Engineer: The surface this binder covers is mostly helical, with nonpolar side chains bordered by charged ones. The target is a GST C-terminal domain-containing protein from Emiliania huxleyi.

The target sequence: MFAQIKEDILQGVEDRGAIRPPAAINATFAQYLRVLELFVPESGFVHGRTFPTDFPTGADLAVLVALRAGFPFAQALEAAHFDVATRYPKVHALAARTAAAPTVAAYLSKSKTFYARHSSGSVL

The starting design, a 79-residue minibinder and our first baseline: HLEAIIVYIIAMILQFQDNKKAAEKGIDYLAKSQGKDPKKIKKIFRRVRKDPEAVLKLSKKDLQLAYEVFNEIYKKLLQ

Structure prediction before any mutation:
């Protein structure tokens, strides 16, 4: 049951991202990234505002996946010329820090699931 | 803690934004397996999916409930 639901989610994300018009991609990302930009920190990781922490958690991973792996939005963002780094610098920087964290890179190199299908893990 | 929940929910819903039917099937399955009301969680999902800023208006209880089911969906996707 859930294995089929998982596969339907993954396939739909890749297919729809590839065929959506650029204006729709821009509108969708702007709505979500505006909210994310309000809450992500300028440095460190989401939970690190109250503790000195040098590792990402589930929220940081979710942001990384949403921008780079879980949606084929990287291709659609490029086609739409949507500049995440300029428009949402804190979100962009968080994803970069998360991808660079050694524990994330080690985990992703072992994963044979959602990340492997996107193949952007080499930049992690 | 509440900020992390909000970030997580928004990032997850963005990932599922284009596959509403599959996401709602996942909510049905996992909410029932946890003894939770899938209708309430799907209502939260649909509201935030349509208007991400609505997440700022949800109660702490509703945010925690949605987080618990969405987190399980996400963990299973990453396995």
């Amino acid at each position: 049951m859930f294995a089929q639901i998982k596969e339907d989610i993954l396939q739909g994300v890749e297919d729809r991202g590839a065929i959506r018009p650029p204006a729709a991609i821009n509108a969708t990302f702007a709505q979500y990234l505006r909210v994310l930009e309000l809450f992500v920190p300028e440095s460190g990781f989401v939970h690190g505002r109250t503790f000195p922490t040098d590792f990402p958690t589930g929220a940081d991973l979710a942001v990384l996946v949403a921008l780079r792996a879980g949606f084929p939005f990287a291709q659609a963002l490029e086609a739409a010329h949507f500049d995440v780094a300029t428009r949402y610098p804190k979100v962009h920087a968080l994803a970069a820090r998360t991808a660079a964290a050694p524990t994330v890179a080690a985990y992703l190199s072992k994963s044979k699931t959602f990340y492997a299908r996107h193949s952007s893990g080499s930049v992690l | 803690h509440l900020e992390a929940i909000i970030v997580y929910i928004i990032a997850m819903i963005l990932q599922f934004q284009d596959n509403k039917k599959a996401a709602e099937k996942g909510i049905d399955y996992l909410a029932k397996s946890q003894g939770k009301d899938p209708k309430k969680i799907k209502k939260i999902f649909r509201r935030v999916r349509k208007d991400p800023e609505a997440v700022l208006k949800l109660s702490k209880k509703d945010l925690q409930l949605a987080y618990e089911v969405f987190n399980e969906i996400y963990k299973k996707l990453l396995q």

Analyst: Every structure here, and every gain, loss or tie, is computed rather than measured.

Engineer: In the binder, I6V, L14F and E53L: good idea or bad idea for binding?

Analyst: Bad idea; predicted binding drops. Originally I6 touches target F39, L14 meets target F29 and Y32, and E53 forms a salt bridge with target R34. The variant has no reliable pose, so the cause is unclear.

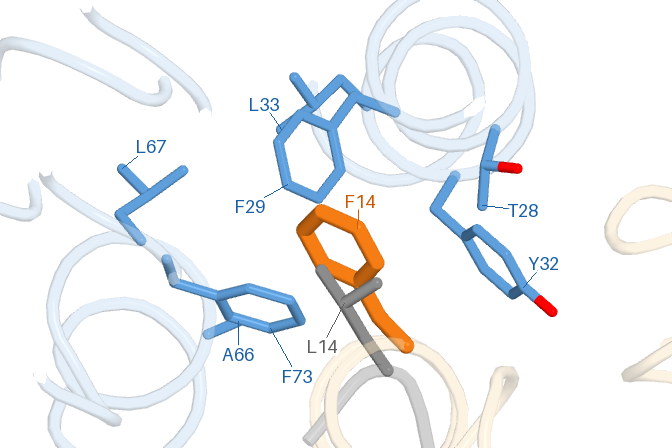
L14F near target F29 and Y32, with the old side chain gray, the new one orange and target residues blue. Here and below, any dashes link polar atoms that lie close in one sampled model; a bond that most other predictions lack is treated as absent in the text.

Engineer: Should I expect A4L, D18E and Y74M to boost binding?

Analyst: No, expect about the same, so the baseline stays. L4 adds target V46 to its H47 contact, and M74 still meets target A62 and V65. E18 keeps the salt bridge to target R20 but loses target R16. Gains and losses may cancel.

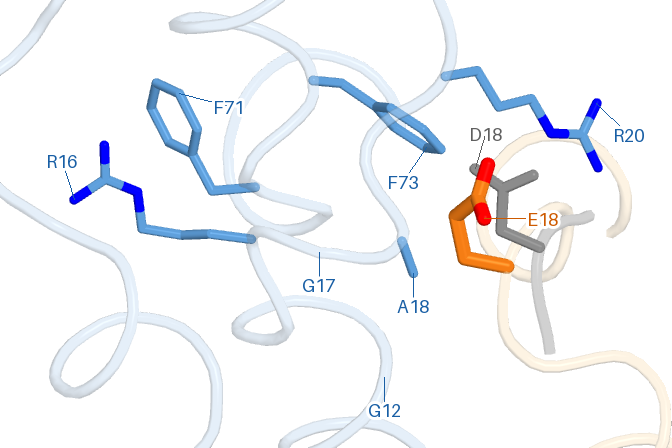
D18E near target R16 and R20.

Engineer: What's your best estimate for V7L, L14V and D18T?

Analyst: They weaken binding greatly, by this estimate. V7, on the binder's first helix, nestles among target L36, F39, V40, V46 and A59. Leucine might crowd that site, while T18 gives up the charge that paired with target R20. No dependable pose confirms either idea.

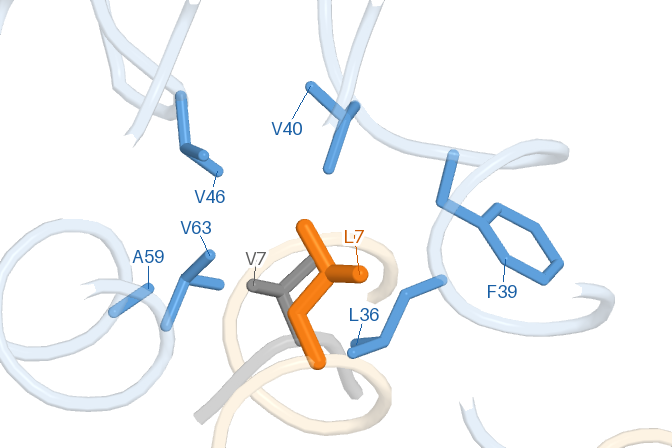
V7L among target L36, F39, V46 and A59.

Engineer: What's the verdict on V7Q, I10V and A11M?

Analyst: Unfavourable, with much weaker predicted binding. I10 normally lies against target Y32, V35 and L36, and A11 against target A62 and V63. The variant can't be placed with confidence, but a polar group at 7 and bulk at 11 could both suit this close, greasy fit poorly.

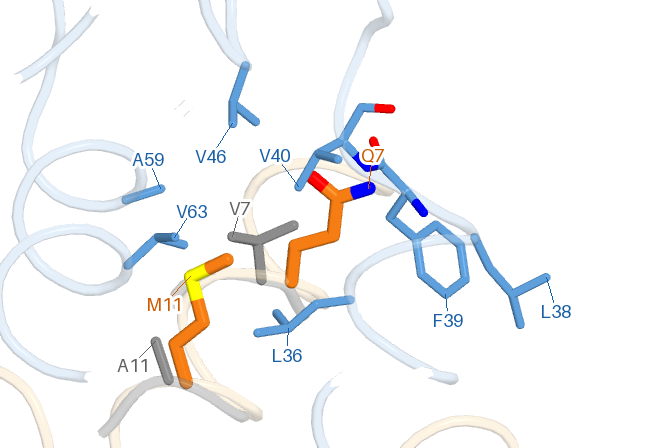
V7Q and A11M laid onto the earlier pose, near target L36, F39, A59 and V63.

Engineer: With L30V, E53V and L77M, is binding tightened or loosened?

Analyst: Seemingly neither, in the prediction. V30 retreats from target F2 and V53 loses the salt bridge to target R34. M77, on the last helix, reaches target F2, I9 and L10, perhaps compensating. None is carried forward.

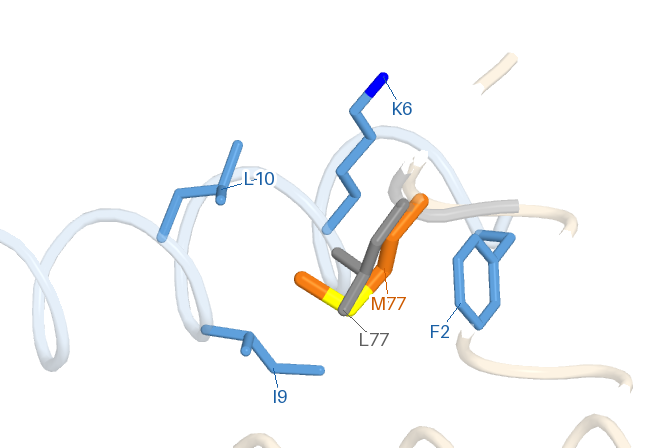
L77M beside target F2, K6, I9 and L10.

Engineer: Q17A, N71D and Y74F: good idea or bad?

Analyst: Neither, really. Predicted binding holds steady, as does the baseline. A17 loses the hydrogen bond to target R20 and only grazes target T28 and Y32. F74 trades target V65 for L61, and position 71 has no lasting contact either way. Glutamine at 17 looks dispensable here.

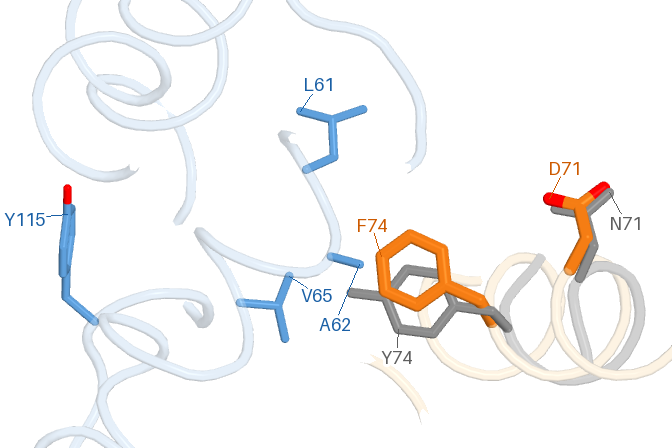
Y74F and N71D, with target L61, A62 and V65.

Engineer: Should I expect a boost from L14R, Q15M and L56A?

Analyst: No, expect a decline. Q15 hardly meets the target, but L14 lies against the rings of target F29 and Y32, and L56 against target F39. Burying a charge or trimming a leucine could hurt, though the pose is too uncertain to tell.

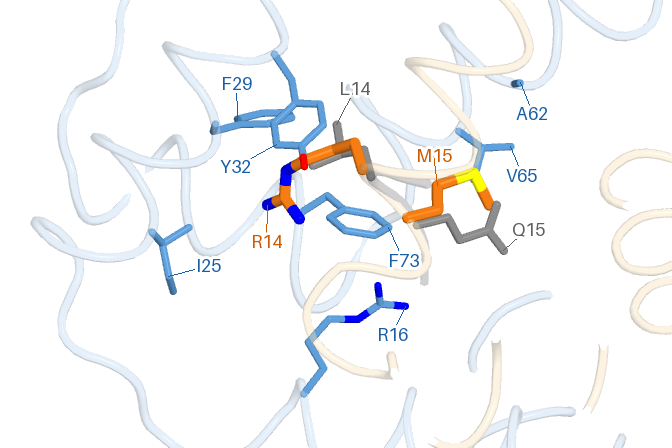
Q15M and L14R near target F29, Y32, V65 and F73.

Engineer: Do you estimate that Y8H, I13W and D18N strengthen, weaken or preserve binding?

Analyst: Weaken it sharply, by this estimate. Y8 covers target G58, A59 and A62, small residues that let a ring lie close, and I13 touches target Y32. N18 can't form a salt bridge. With no trustworthy pose, the blame stays shared.

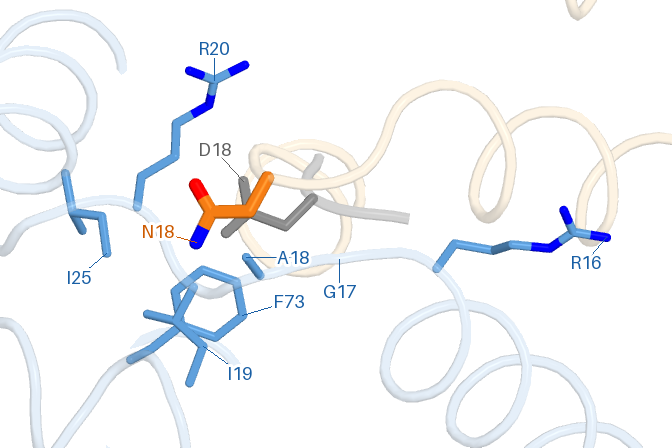
D18N near target R16 and R20.

Engineer: And the verdict on D18V, Y29W and P52H?

Analyst: Unfavourable, with a large predicted loss. Besides removing the charge at 18, this enlarges Y29, which rests on target M1 and F2, and replaces P52, which sits against target Q31 and Y32. Crowding is plausible, but no convincing pose emerges.

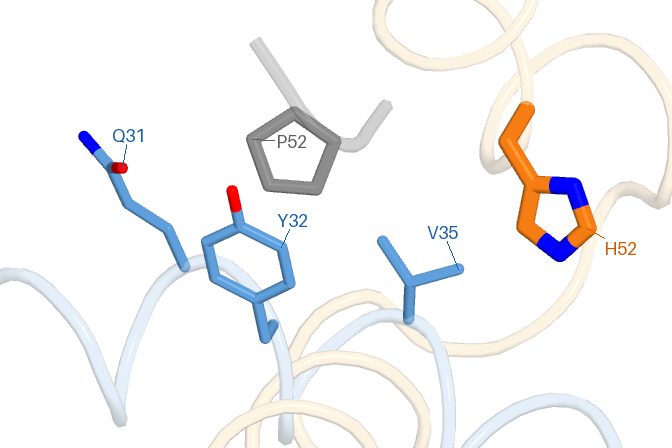
P52H laid onto the earlier pose, near target Q31, Y32 and V35.

Engineer: Do I6V and L78D tighten or loosen binding?

Analyst: Loosen it, by the look of the prediction. V6 still touches target F39, while D78 loses leucine's faint contact with target Y107, S111 and T113. Such small differences don't readily explain the drop.

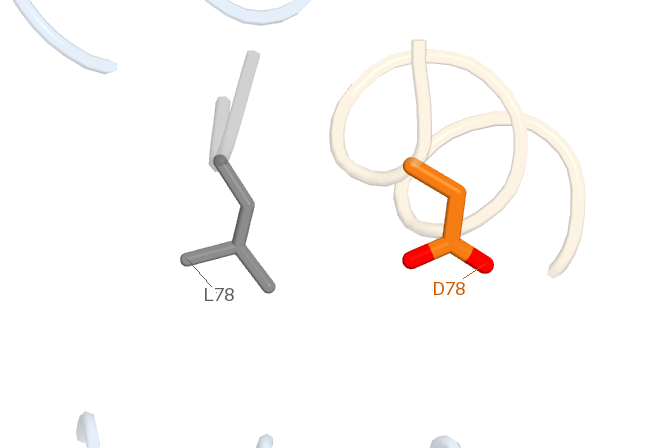
L78D, with the old binder laid onto the new pose and no target residue close enough to draw.

Engineer: Are E3F, P52G and Y74I a good idea or a bad one?

Analyst: Bad; predicted binding falls steeply. F3 can't keep glutamate's salt bridge to target R49, glycine removes the proline ring beside target Y32, and isoleucine replaces the ring against target A62 and V65. The pose is unresolved, so any could matter.

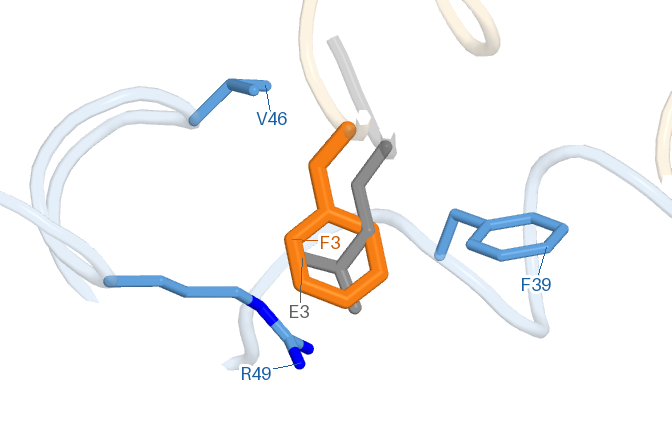
E3F near target F39, V46 and R49.

Engineer: Should I expect Q17E and D18F to boost binding?

Analyst: Yes, a large boost is predicted, and this becomes the baseline. At the end of the first helix, F18 abandons the salt bridge to target R20 for a nonpolar pocket of target F29, P72, F73 and A76. E17 gains a hydrogen bond to target Y32. The changes came together, but a ring may fill space that glutamate, threonine, asparagine and valine at 18 could not.

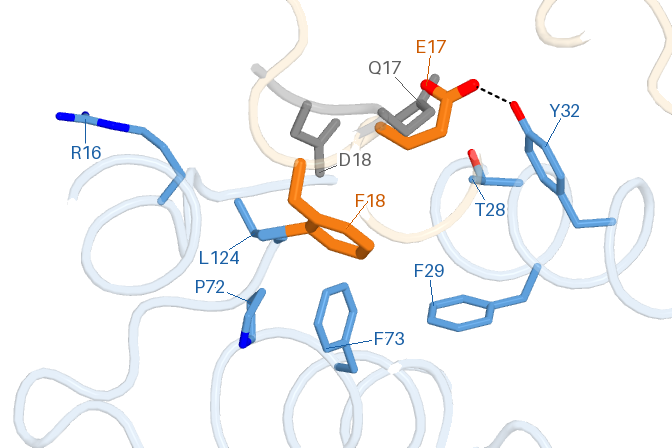
D18F and Q17E with target F29, Y32, P72 and F73.

Engineer: What's your estimate for L14A and D51L?

Analyst: Much weaker binding, by this estimate. A14 keeps target F29 and Y32 but no longer reaches A66. Binder F18 also loses target F29, and binder Q15 its hydrogen bond to target A62. Position 51 had little contact to lose, so I suspect L14 supports the neighbouring fit.

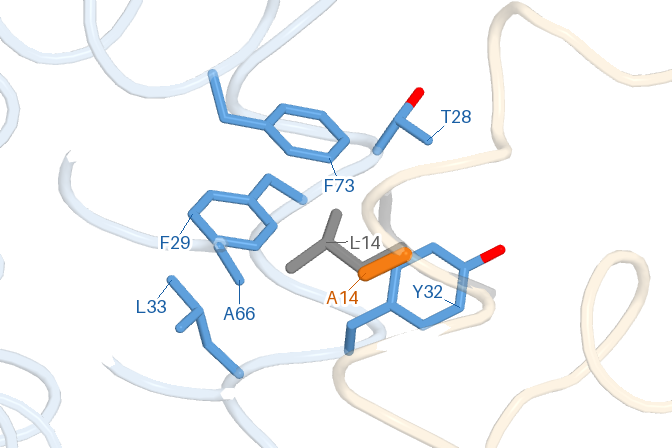
L14A beside target F29, Y32 and A66.

Engineer: What's the verdict on I13A, N19I and G26A?

Analyst: Favourable: predicted binding improves, and all three join the baseline. In the binder's loop, I19 trades a hydrogen bond to the backbone of target D8 for nonpolar contact with target I9 and V13, which may explain the gain. A13 still meets target Y32. A26 only brushes target I5, though alanine could steady its helix.

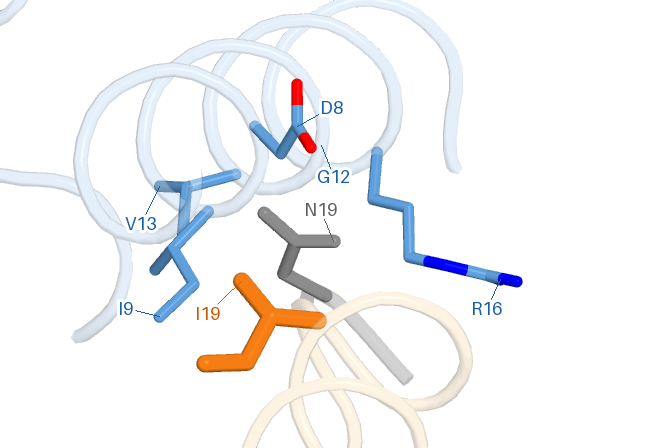
N19I near target D8, I9 and V13.

Engineer: With Y8W, M12E and K25R, is binding tightened or loosened?

Analyst: Greatly loosened, in the model. W8 loses target A62, and charged E12 largely withdraws from that same alanine. R25 drops lysine's salt bridge to target D8. Uncovering a nonpolar spot and breaking an ion pair could both contribute.

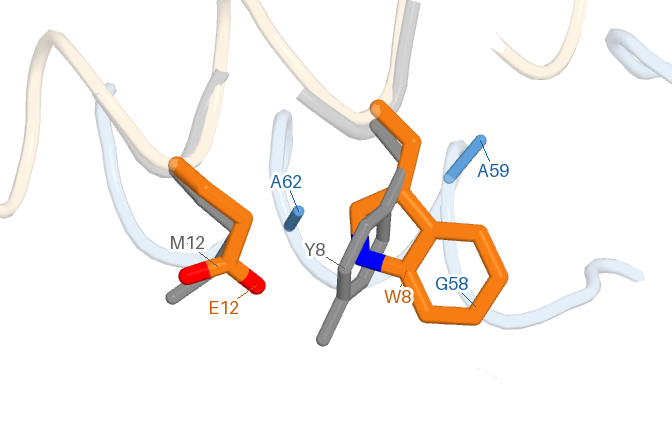
Y8W and M12E beside target G58, A59 and A62.

Engineer: Y8L, Q15N and E17A: good idea or bad?

Analyst: Bad idea; predicted binding drops a long way. L8 keeps only target A59. The shorter N15 retains its hydrogen bond to the backbone of target A62 but loses A66, and A17 lets go of target T28 and Y32. Alanine at 17 was tolerated earlier, so the other changes or the new surroundings may matter.

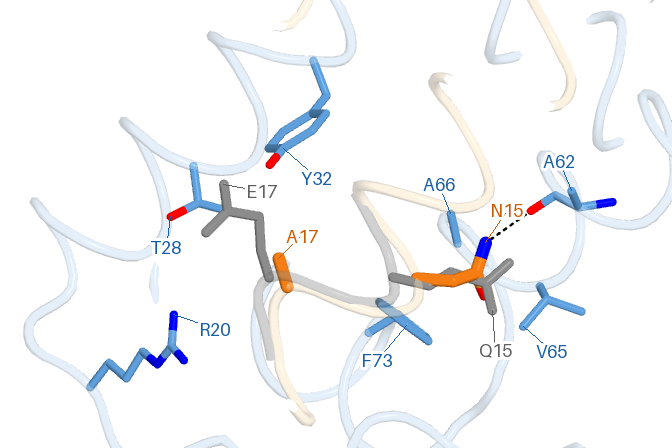
Q15N and E17A with target T28, Y32, A62 and A66.

Engineer: Should I expect Y8W, Y29R and R49Q to help?

Analyst: No, expect a decline. W8 again misses target A62, R29 loses target M1 and F2, and Q49 lacks the earlier backbone hydrogen bond to target Q31. Tyrosine may simply fit better at 8 and 29, though neither change is isolated.

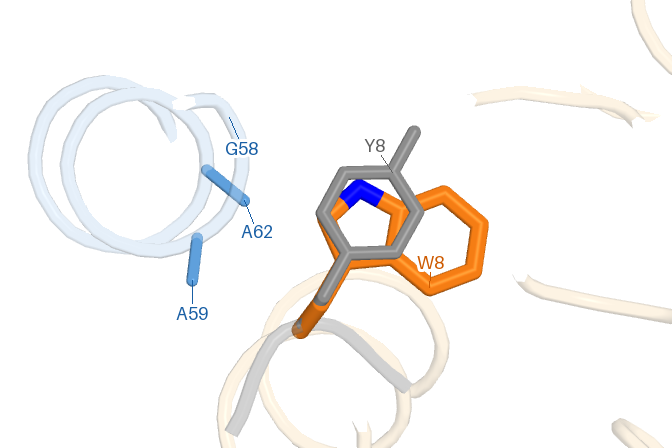
Y8W beside target G58, A59 and A62.

Engineer: Your best estimate for L14V, L30Y and R49K?

Analyst: They weaken binding substantially, by this estimate. Y30 loses target F2, and K49 loses the backbone hydrogen bond to target Q31. V14 keeps target F29, Y32 and A66, so contacts alone don't show whether the shorter side chain costs anything.

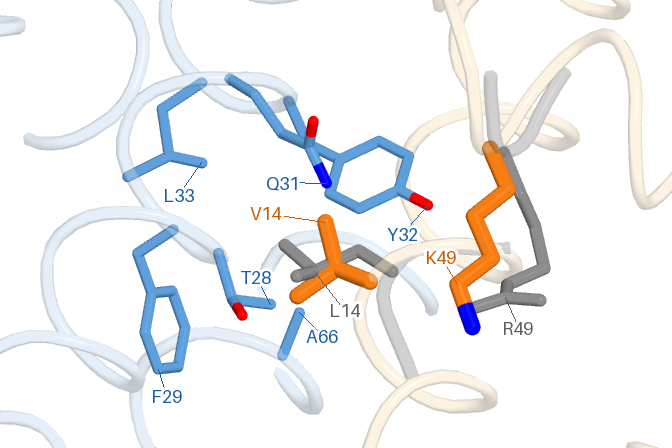
L14V and R49K near target F29, Q31, Y32 and A66.

Engineer: What's the verdict on K20P, Q34R and N71S?

Analyst: Favourable, with stronger predicted binding, so all three are kept. K20 put a positive charge near target R16. Proline removes that likely repulsion and rests against target D15, G17 and A18; it also suits the start of a helix. Binder positions 34 and 71 make no steady contact, so P20 is the likeliest contributor, though it isn't isolated.

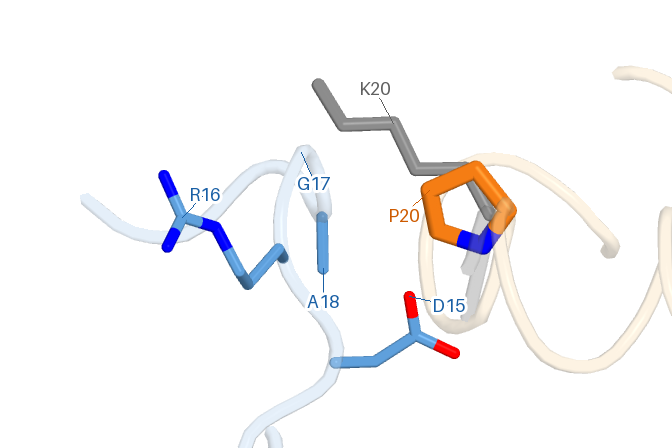
K20P beside target D15, R16, G17 and A18.

Engineer: Which design comes out best overall?

Analyst: That one, with a confidently modelled interface and far better predicted binding than the start. It carries I13A, Q17E, D18F, N19I, K20P, G26A, Q34R and N71S.

Its sequence: HLEAIIVYIIAMALQFEFIPKAAEKAIDYLAKSRGKDPKKIKKIFRRVRKDPEAVLKLSKKDLQLAYEVFSEIYKKLLQ

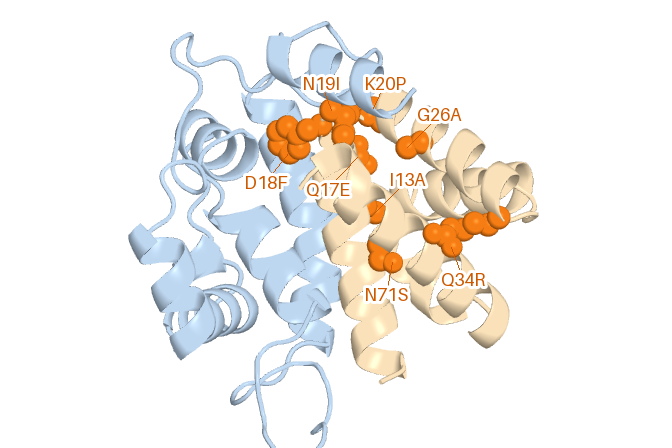
The whole final complex, with the target pale blue, the binder pale orange and side chains that differ from the start as orange spheres.

Engineer: So what does this target want from a binder?

Analyst: The predictions favor a closely fitted, largely nonpolar first helix: V7 and I10 against target L36, small A11 against target A62 and V63, tyrosine at 8 over target G58 to A62, and leucine at 14 beside target F29 and Y32. They favor an aromatic ring at 18 in the pocket by target F73, a nonpolar residue at 19 against target I9, and uncharged proline at 20. Binder Q15 and E17 supply hydrogen bonds, while Y29, L30 and L77 cover target F2.

They argue against extra bulk at 7 or 11, replacing Y8 or L14, and positive charge near target R16. Because the changes came in groups, each preference for a single position remains an inference.